# Substitutions in a minibinder against a glyoxalase-like domain-containing protein

The binder covers a stretch of strands and adjoining loops on its target, a glyoxalase-like domain-containing protein. This surface mixes aliphatic and aromatic side chains with acidic and basic ones. All structures and effects on binding described here come from computation, not from experiment.

Target sequence: MASLHSLSITFDCLDVETQSLFWAELLGAEIDDGANEFVASIGGIHSGESPTPGMLFLKVDDHVETKNPLHIDLDDPHYPADVDRAIALGATKVGSFDEFGIEWTTLRDPEGYVFDIGRRKQN

Starting binder, 78 residues: SEEEARRKRERLLEMALAFLRRRYGKEPVVIARKGPEPLLVEIEVDGRRYAVAFMGDVAFLYSLSPDGDQRPIMFSLN

Backbone model:
Amino acid sequence: MASLHSLSITFDCLDVETQSLFWAELLGAEIDDGANEFVASIGGIHSGESPTPGMLFLKVDDHVETKNPLHIDLDDPHYPADVDRAIALGATKVGSFDEFGIEWTTLRDPEGYVFDIGRRKQN
Amino acid sequence: SEEEARRKRERLLEMALAFLRRRYGKEPVVIARKGPEPLLVEIEVDGRRYAVAFMGDVAFLYSLSPDGDQRPIMFSLN
């Protein structure tokens, strides 16, 4: 079975440094170059070889009650075929989008957690 | 150099603004700049708030509103 090519977990963070250092130390991973108080990542920018999933930490001033503070994005060169496979495995489709050079489908896993499968269209 | 880095951030910001302009059909407005040169730009468009965070030679556009896409959009010059 071919693996999905990229997994990114995005965190809305009140404190990017604290959150990113926690995960980096726990996973034994290094913070990607260029991190600052507003953004950090692990394995997401330069990864094609990292054993840990990509993580992105983005500064927010508060947690909006109706916005999930964490979500999973899958970058998938086999899009859209893997959407059908995800549904067969138990996912529910929320909607598909093709805007501004990016195409993706938002789904819920069997427990209802939201995630995206998508692809940046070639130029 | 510092001038080259600043020009790269300006180009990345322009790409993010163009993305939002196409998405909403309205001109996005920069409403805040935070950190040195800056590291974060806040944007309002069509009643929604977004941020652009700069990390080296890339930038991430993301929604601060619950009604925006949860997927961040990465812009790169390479």

Each round makes one or two substitutions in the best design so far and is judged against it. Substituted residues always belong to the binder, and target residues are identified as such.

## Round 1: L40P + Q70T

L40, in the binder's second strand, rests against target F38, while the loop residue Q70 touches target H71. Predicted affinity is much lower with this pair, and it is dropped.

P40 still meets target F38, but T70 contacts target K67 in place of H71, and the binder shifts. Proline lacks a backbone amide hydrogen and may disturb the strand, although either substitution could be responsible.

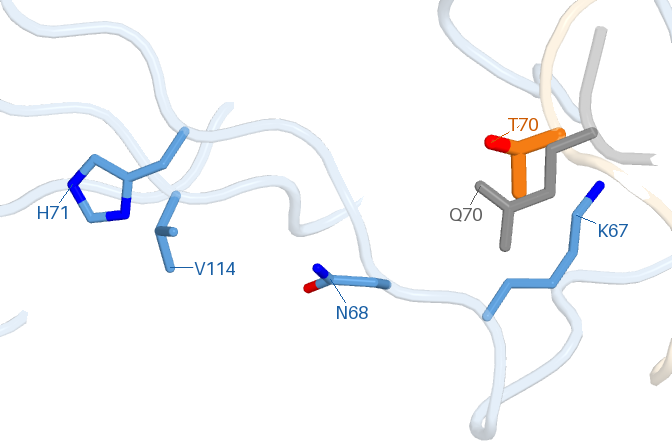
Q70T near target K67, H71 and V114, with the old side chain in gray, the new one in orange and target residues in blue. Dashes in these pictures mark polar contacts in a single prediction; the discussion ignores those that don't recur across predictions.

## Round 2: R23G + D69G

Neither R23, in the first helix, nor D69, in a loop, has a consistent partner on the target. Changing both to glycine is predicted to be damaging, so the starting design stays.

The glycines form no lasting contacts either, yet the binder sits differently. Added backbone flexibility may loosen the helix or the loop.

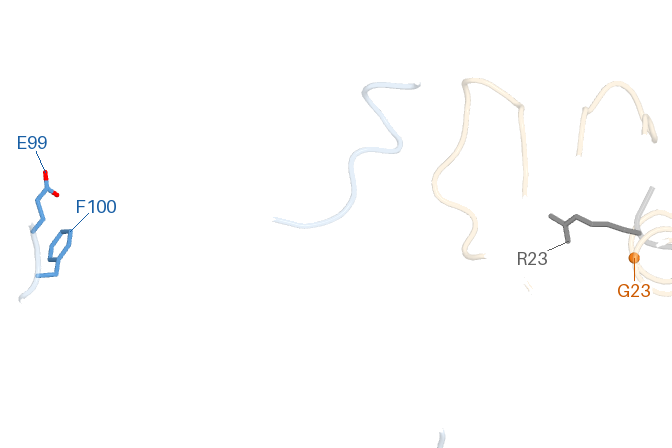
R23G with target E99 and F100.

## Round 3: M55K + P66I

M55, in the third strand, lies across target G34, A35, V39, A40 and I45, and the loop residue P66 meets target V64, T66 and K67. Predicted affinity is lower, and neither substitution is kept.

K55 hydrogen-bonds to target S41 and the backbone of target D33, but leaves target A35 and I45. I66 retains only target T66. The new polar bonds apparently fail to repay the packing lost at these positions.

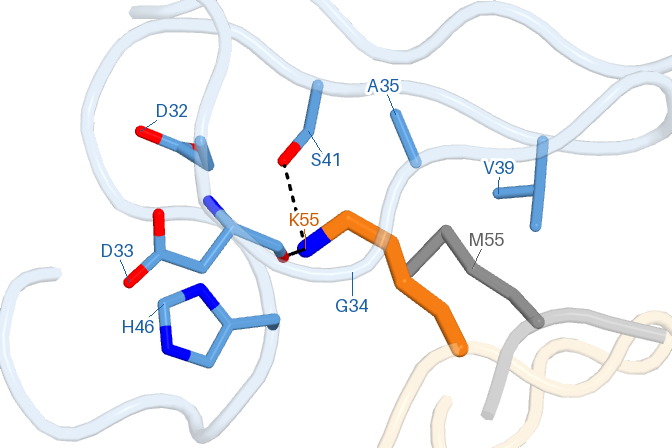
M55K among target D33, G34, A35, V39 and S41.

## Round 4: L40R + L64V

L40 leans on target F38, and the loop residue L64 only grazes target K59, V60, V64 and K67. The combination is predicted to be damaging and is set aside.

R40 stays against target F38 and hydrogen-bonds to the backbone of target K59, while V64 brushes only target V60. Binder K34 loses its salt bridge to target D61, perhaps disturbed by the added positive charge, though the shorter residue at 64 may also contribute.

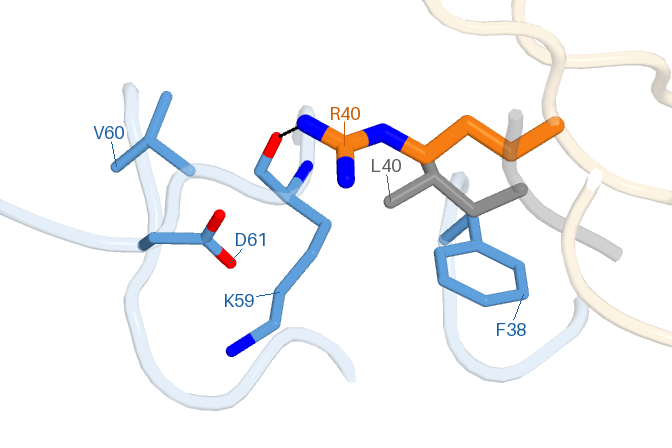
L40R beside target F38, K59, V60 and D61.

## Round 5: M55I

M55, which spans the target patch of G34, A35, V39, A40 and I45, now changes alone. With isoleucine, predicted affinity is lower, so methionine stays.

I55 reaches only target G34 and V39. The binder moves, parting its K34 from target D61 and its F60 from target V39. Hydrophobicity alone seems insufficient: this patch probably suits a long, flexible, nonpolar chain better than a short, branched one.

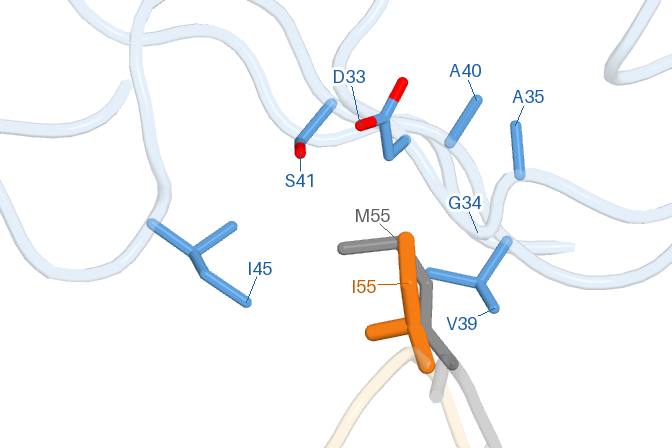
M55I with target G34, A35, V39, A40 and I45.

## Round 6: K34R

K34, in the first strand, touches target F38 and forms a salt bridge with target D61. Arginine is predicted to be tolerated, with essentially no change, and is not adopted.

R34 makes the same interactions. Both residues offer a long chain with a positive tip, which likely explains the tie.

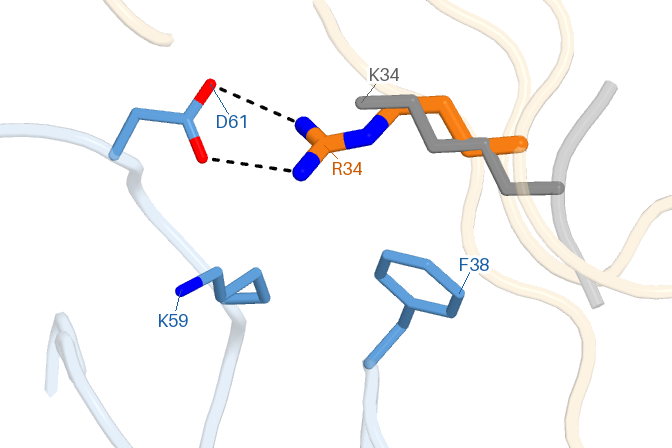
K34R next to target F38, K59 and D61.

## Round 7: F19M + R71K

F19, in the first helix, contacts target F100, and the loop residue R71 lies against target D73 in a salt bridge. This pair is predicted to be advantageous and gives the new best design so far.

M19 touches target E99 as well as F100. K71 keeps the salt bridge and also rests against target W104 and D116. These slender side chains may fit the aromatic and acidic surface more closely, but their contributions cannot be separated.

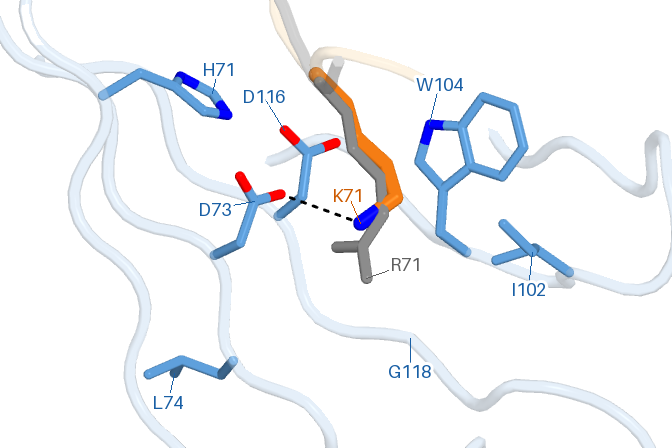
R71K among target H71, D73, W104 and D116.

## Round 8: E42D

E42, in the second strand, holds its negative charge close to that of target D61. Predicted affinity is higher with aspartate, which is carried forward alongside F19M + R71K.

D42 has no persistent target contact, and binder M19 now also reaches target W104. Aspartate is one methylene shorter than glutamate, so it probably eases repulsion by drawing the charge back. Removing an unfavorable interaction can be useful in itself.

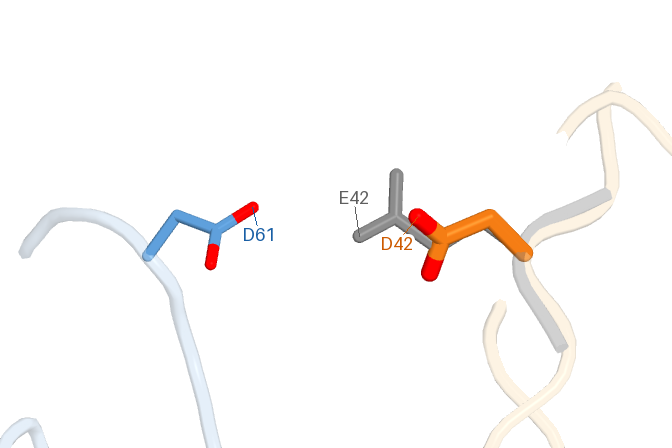
E42D with target D61.

## Round 9: Q70M + F75L

In the best design so far, Q70 touches target K67, H71 and V114, and F75, in the fifth strand, meets target F100. The substitutions are predicted to be severely damaging and are discarded.

Neither new residue holds a contact. The binder shifts, and its M19 comes away from target E99, F100 and W104. One or both original residues probably help seat the helix against that patch.

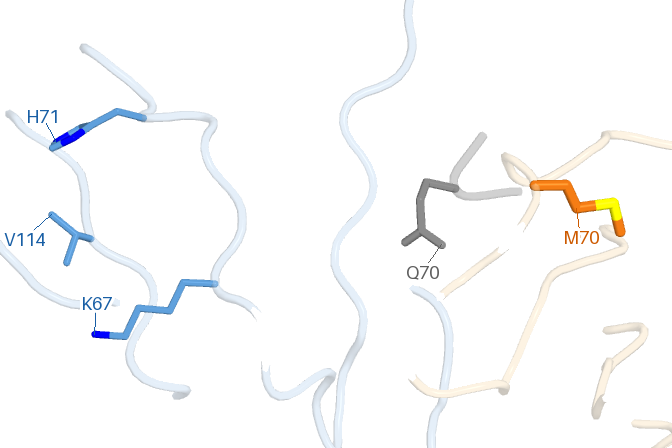
Q70M near target K67, H71 and V114.

## Round 10: S65R

The loop residue S65 only brushes target K67. With arginine here, predicted affinity is far lower, and serine is retained.

R65 grazes target V64 and K67, and binder Q70 loses touch with target K67. A bulky positive residue beside that lysine may be unfavorable, but the small contact changes do not explain so large an effect.

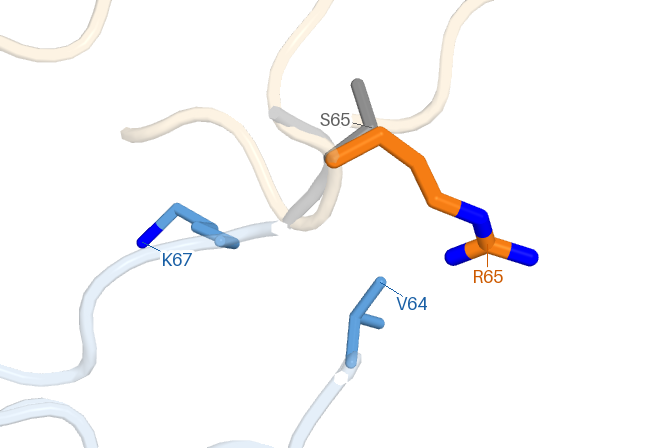
S65R beside target V64 and K67.

## Round 11: L40M + P66V

L40 sits against target F38, and P66 against target V64, T66 and K67. Together the substitutions are predicted to be very damaging, so neither goes forward.

M40 adds a contact with target K59, while V66 loses target V64. Other losses include the salt bridge from binder R22 to target E99 and the contact of binder M19 with target W104. Proline's rigid ring may help shape the loop, although its role is not isolated here.

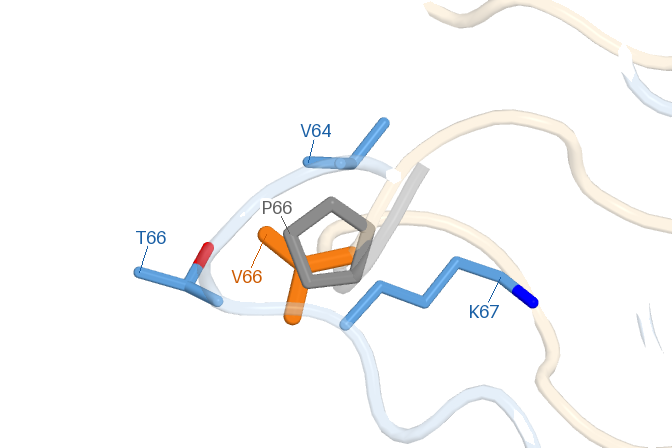
P66V with target V64, T66 and K67.

## Round 12: K71R + S76N

K71 pairs with target D73 and touches target W104 and D116, whereas the loop residue S76 has no regular partner. Predicted affinity is much lower, and the pair is rejected.

R71 forms its salt bridge with target D75 instead and adds backbone hydrogen bonds involving target L74 and D116. N76 stays clear of the target. Lysine's pairing with target D73 may suit the site better, or N76 may alter the binder's backbone. Extra bonds alone are a poor guide.

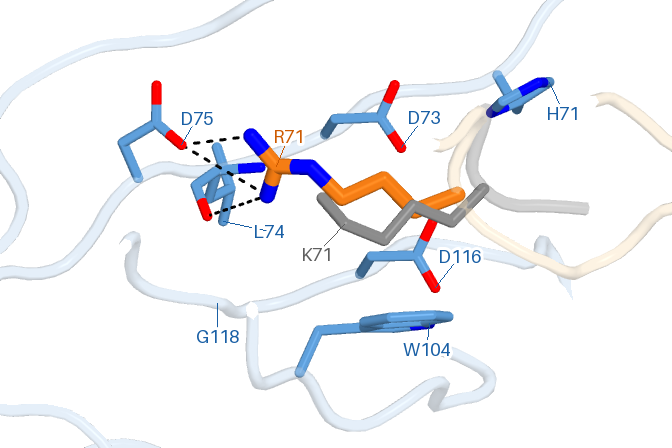
K71R among target D73, L74, D75, W104 and D116.

## Round 13: Y62D

Y62, in the fourth strand, lies along target L58 and K59 and hydrogen-bonds to the latter's backbone. Aspartate is predicted to be strongly damaging, so tyrosine remains.

D62 still touches target L58, but loses the hydrogen bond and brings a negative charge near target D12. Lost aromatic packing and new repulsion probably compound each other.

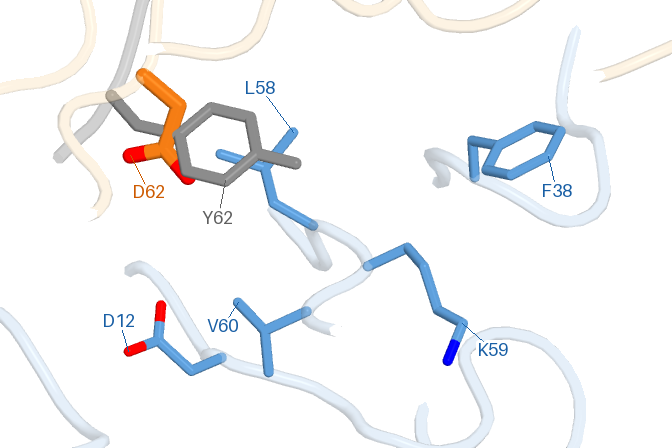
Y62D near target D12, L58 and K59.

## Round 14: M19K

M19 nestles against target E99, F100 and W104. Predicted affinity is lower with lysine, and the substitution is dropped.

K19 gains a salt bridge to target E99 but leaves the aromatic rings, and binder R23 parts from target F97. The charge pair seems to be worth less than methionine's nonpolar fit.

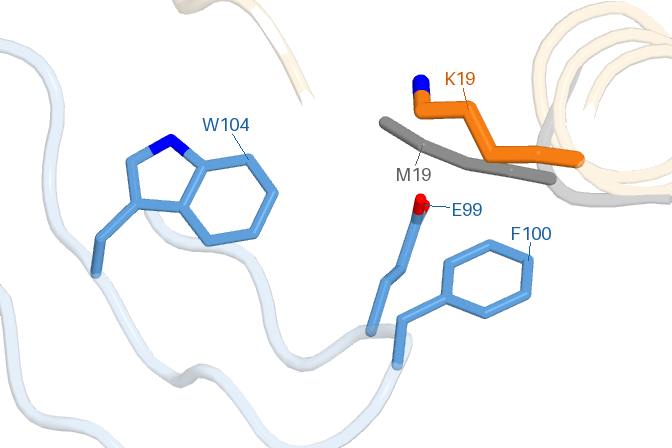
M19K with target E99, F100 and W104.

## Round 15: Q70S

Q70 extends to target K67, H71 and V114. Shortening it to serine is predicted to be highly damaging, and the best design so far stands.

S70 hydrogen-bonds to target H71 but no longer reaches the others. Binder M19 also loses target W104, and binder R22 its salt bridge to target E99. Since methionine made no lasting contact here in round 9, glutamine's length and polar tip may both matter.

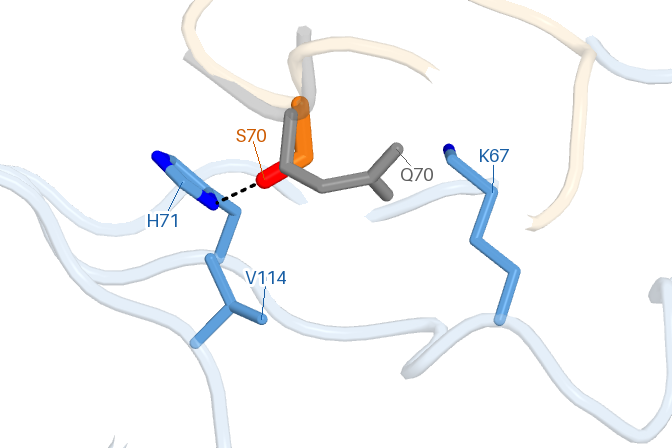
Q70S beside target K67, H71 and V114.

## Round 16: M19F + K71G

M19 contacts target E99, F100 and W104, while K71 engages target D73, W104 and D116. After both substitutions, predicted affinity is far lower, and neither is kept.

F19 and G71 have no stable target contacts, and binder Q70 comes off target K67 and H71. Glycine removes the salt bridge and may slacken the loop, while the rigid phenylalanine may fit less well than methionine. Their shares of the loss are unknown.

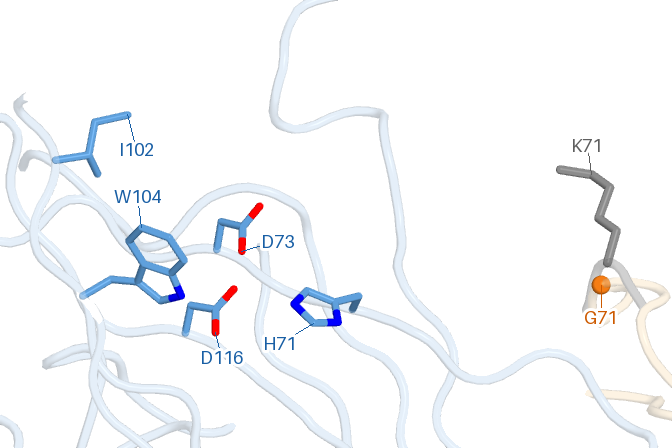
K71G among target H71, D73, W104 and D116.

## Round 17: R23I

In the best design so far, the helix residue R23 lies against target F97. Isoleucine is predicted to be very damaging, so arginine stays.

I23 leaves target F97 and only skims target E99, and binder Q70 loses target V114. Arginine's reach and positive charge plausibly suit this aromatic, acidic edge, which is also consistent with the glycine pair in round 2.

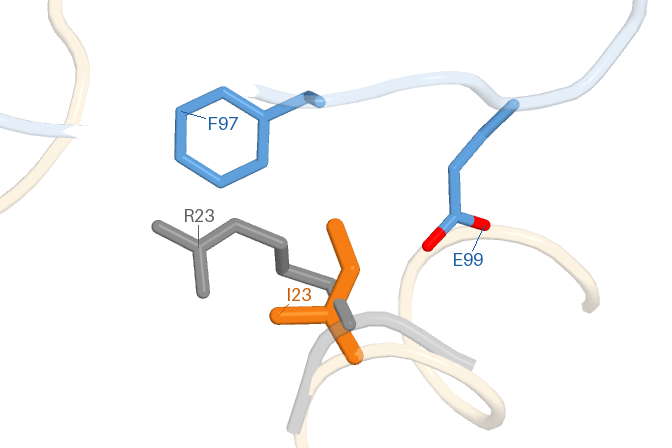
R23I near target F97 and E99.

## Round 18: S65T

S65 makes only glancing contact with target K67. Threonine is predicted to be tolerated, with no clear gain or loss, and is not taken up.

T65 brushes the same lysine, suggesting that a small, neutral residue fits where arginine does not. Binder P66 loses target V64 and binder Q70 loses target K67 without evident cost, so not every vanished contact explains an outcome.

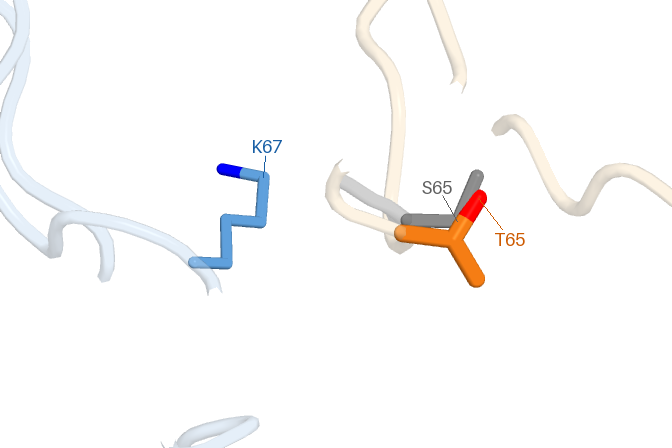
S65T with target K67.

## The final design: F19M + E42D + R71K

The best design overall combines the substitutions of rounds 7 and 8. Its predicted affinity is much higher than that of the starting binder, and its interface is modelled with confidence.

Final binder: SEEEARRKRERLLEMALAMLRRRYGKEPVVIARKGPEPLLVDIEVDGRRYAVAFMGDVAFLYSLSPDGDQKPIMFSLN

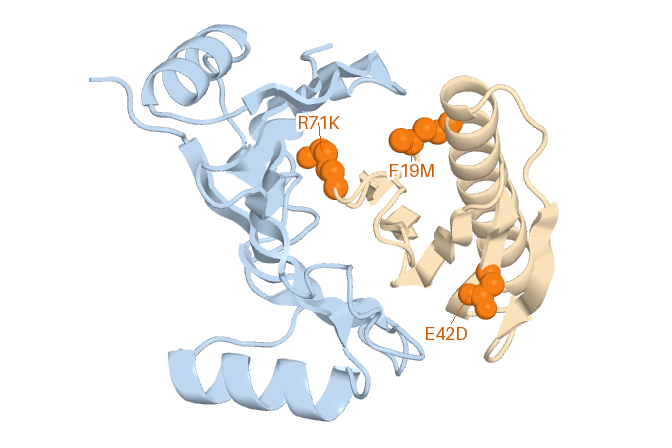
The whole final complex, with the target in pale blue, the binder in pale orange and the side chains that differ from the start as orange spheres.

## What this target wants from a binder

The predictions favor broad packing with a few well-placed charges. On the binder's strands, they prefer a long, flexible, nonpolar M55 over the patch around target V39, and an aromatic Y62 along target L58 and K59. Near target D61, they accept lysine or arginine at binder position 34 and prefer the shorter aspartate at 42.

On the binder's helix, they favor M19 against target F100 and W104, and R23 against target F97. In the binder's loop, they favor a small, neutral residue at 65, glutamine at 70 beside target H71, and lysine at 71 paired with target D73. Support for binder K71, as for L40, P66 and F75, comes only from paired substitutions and is less certain.

The predictions argue against acids that reach toward target D12 or D61, a bulky positive residue at binder position 65, and probably new glycines or a strand proline. They also repeatedly disfavor giving up close packing for an isolated hydrogen bond or salt bridge.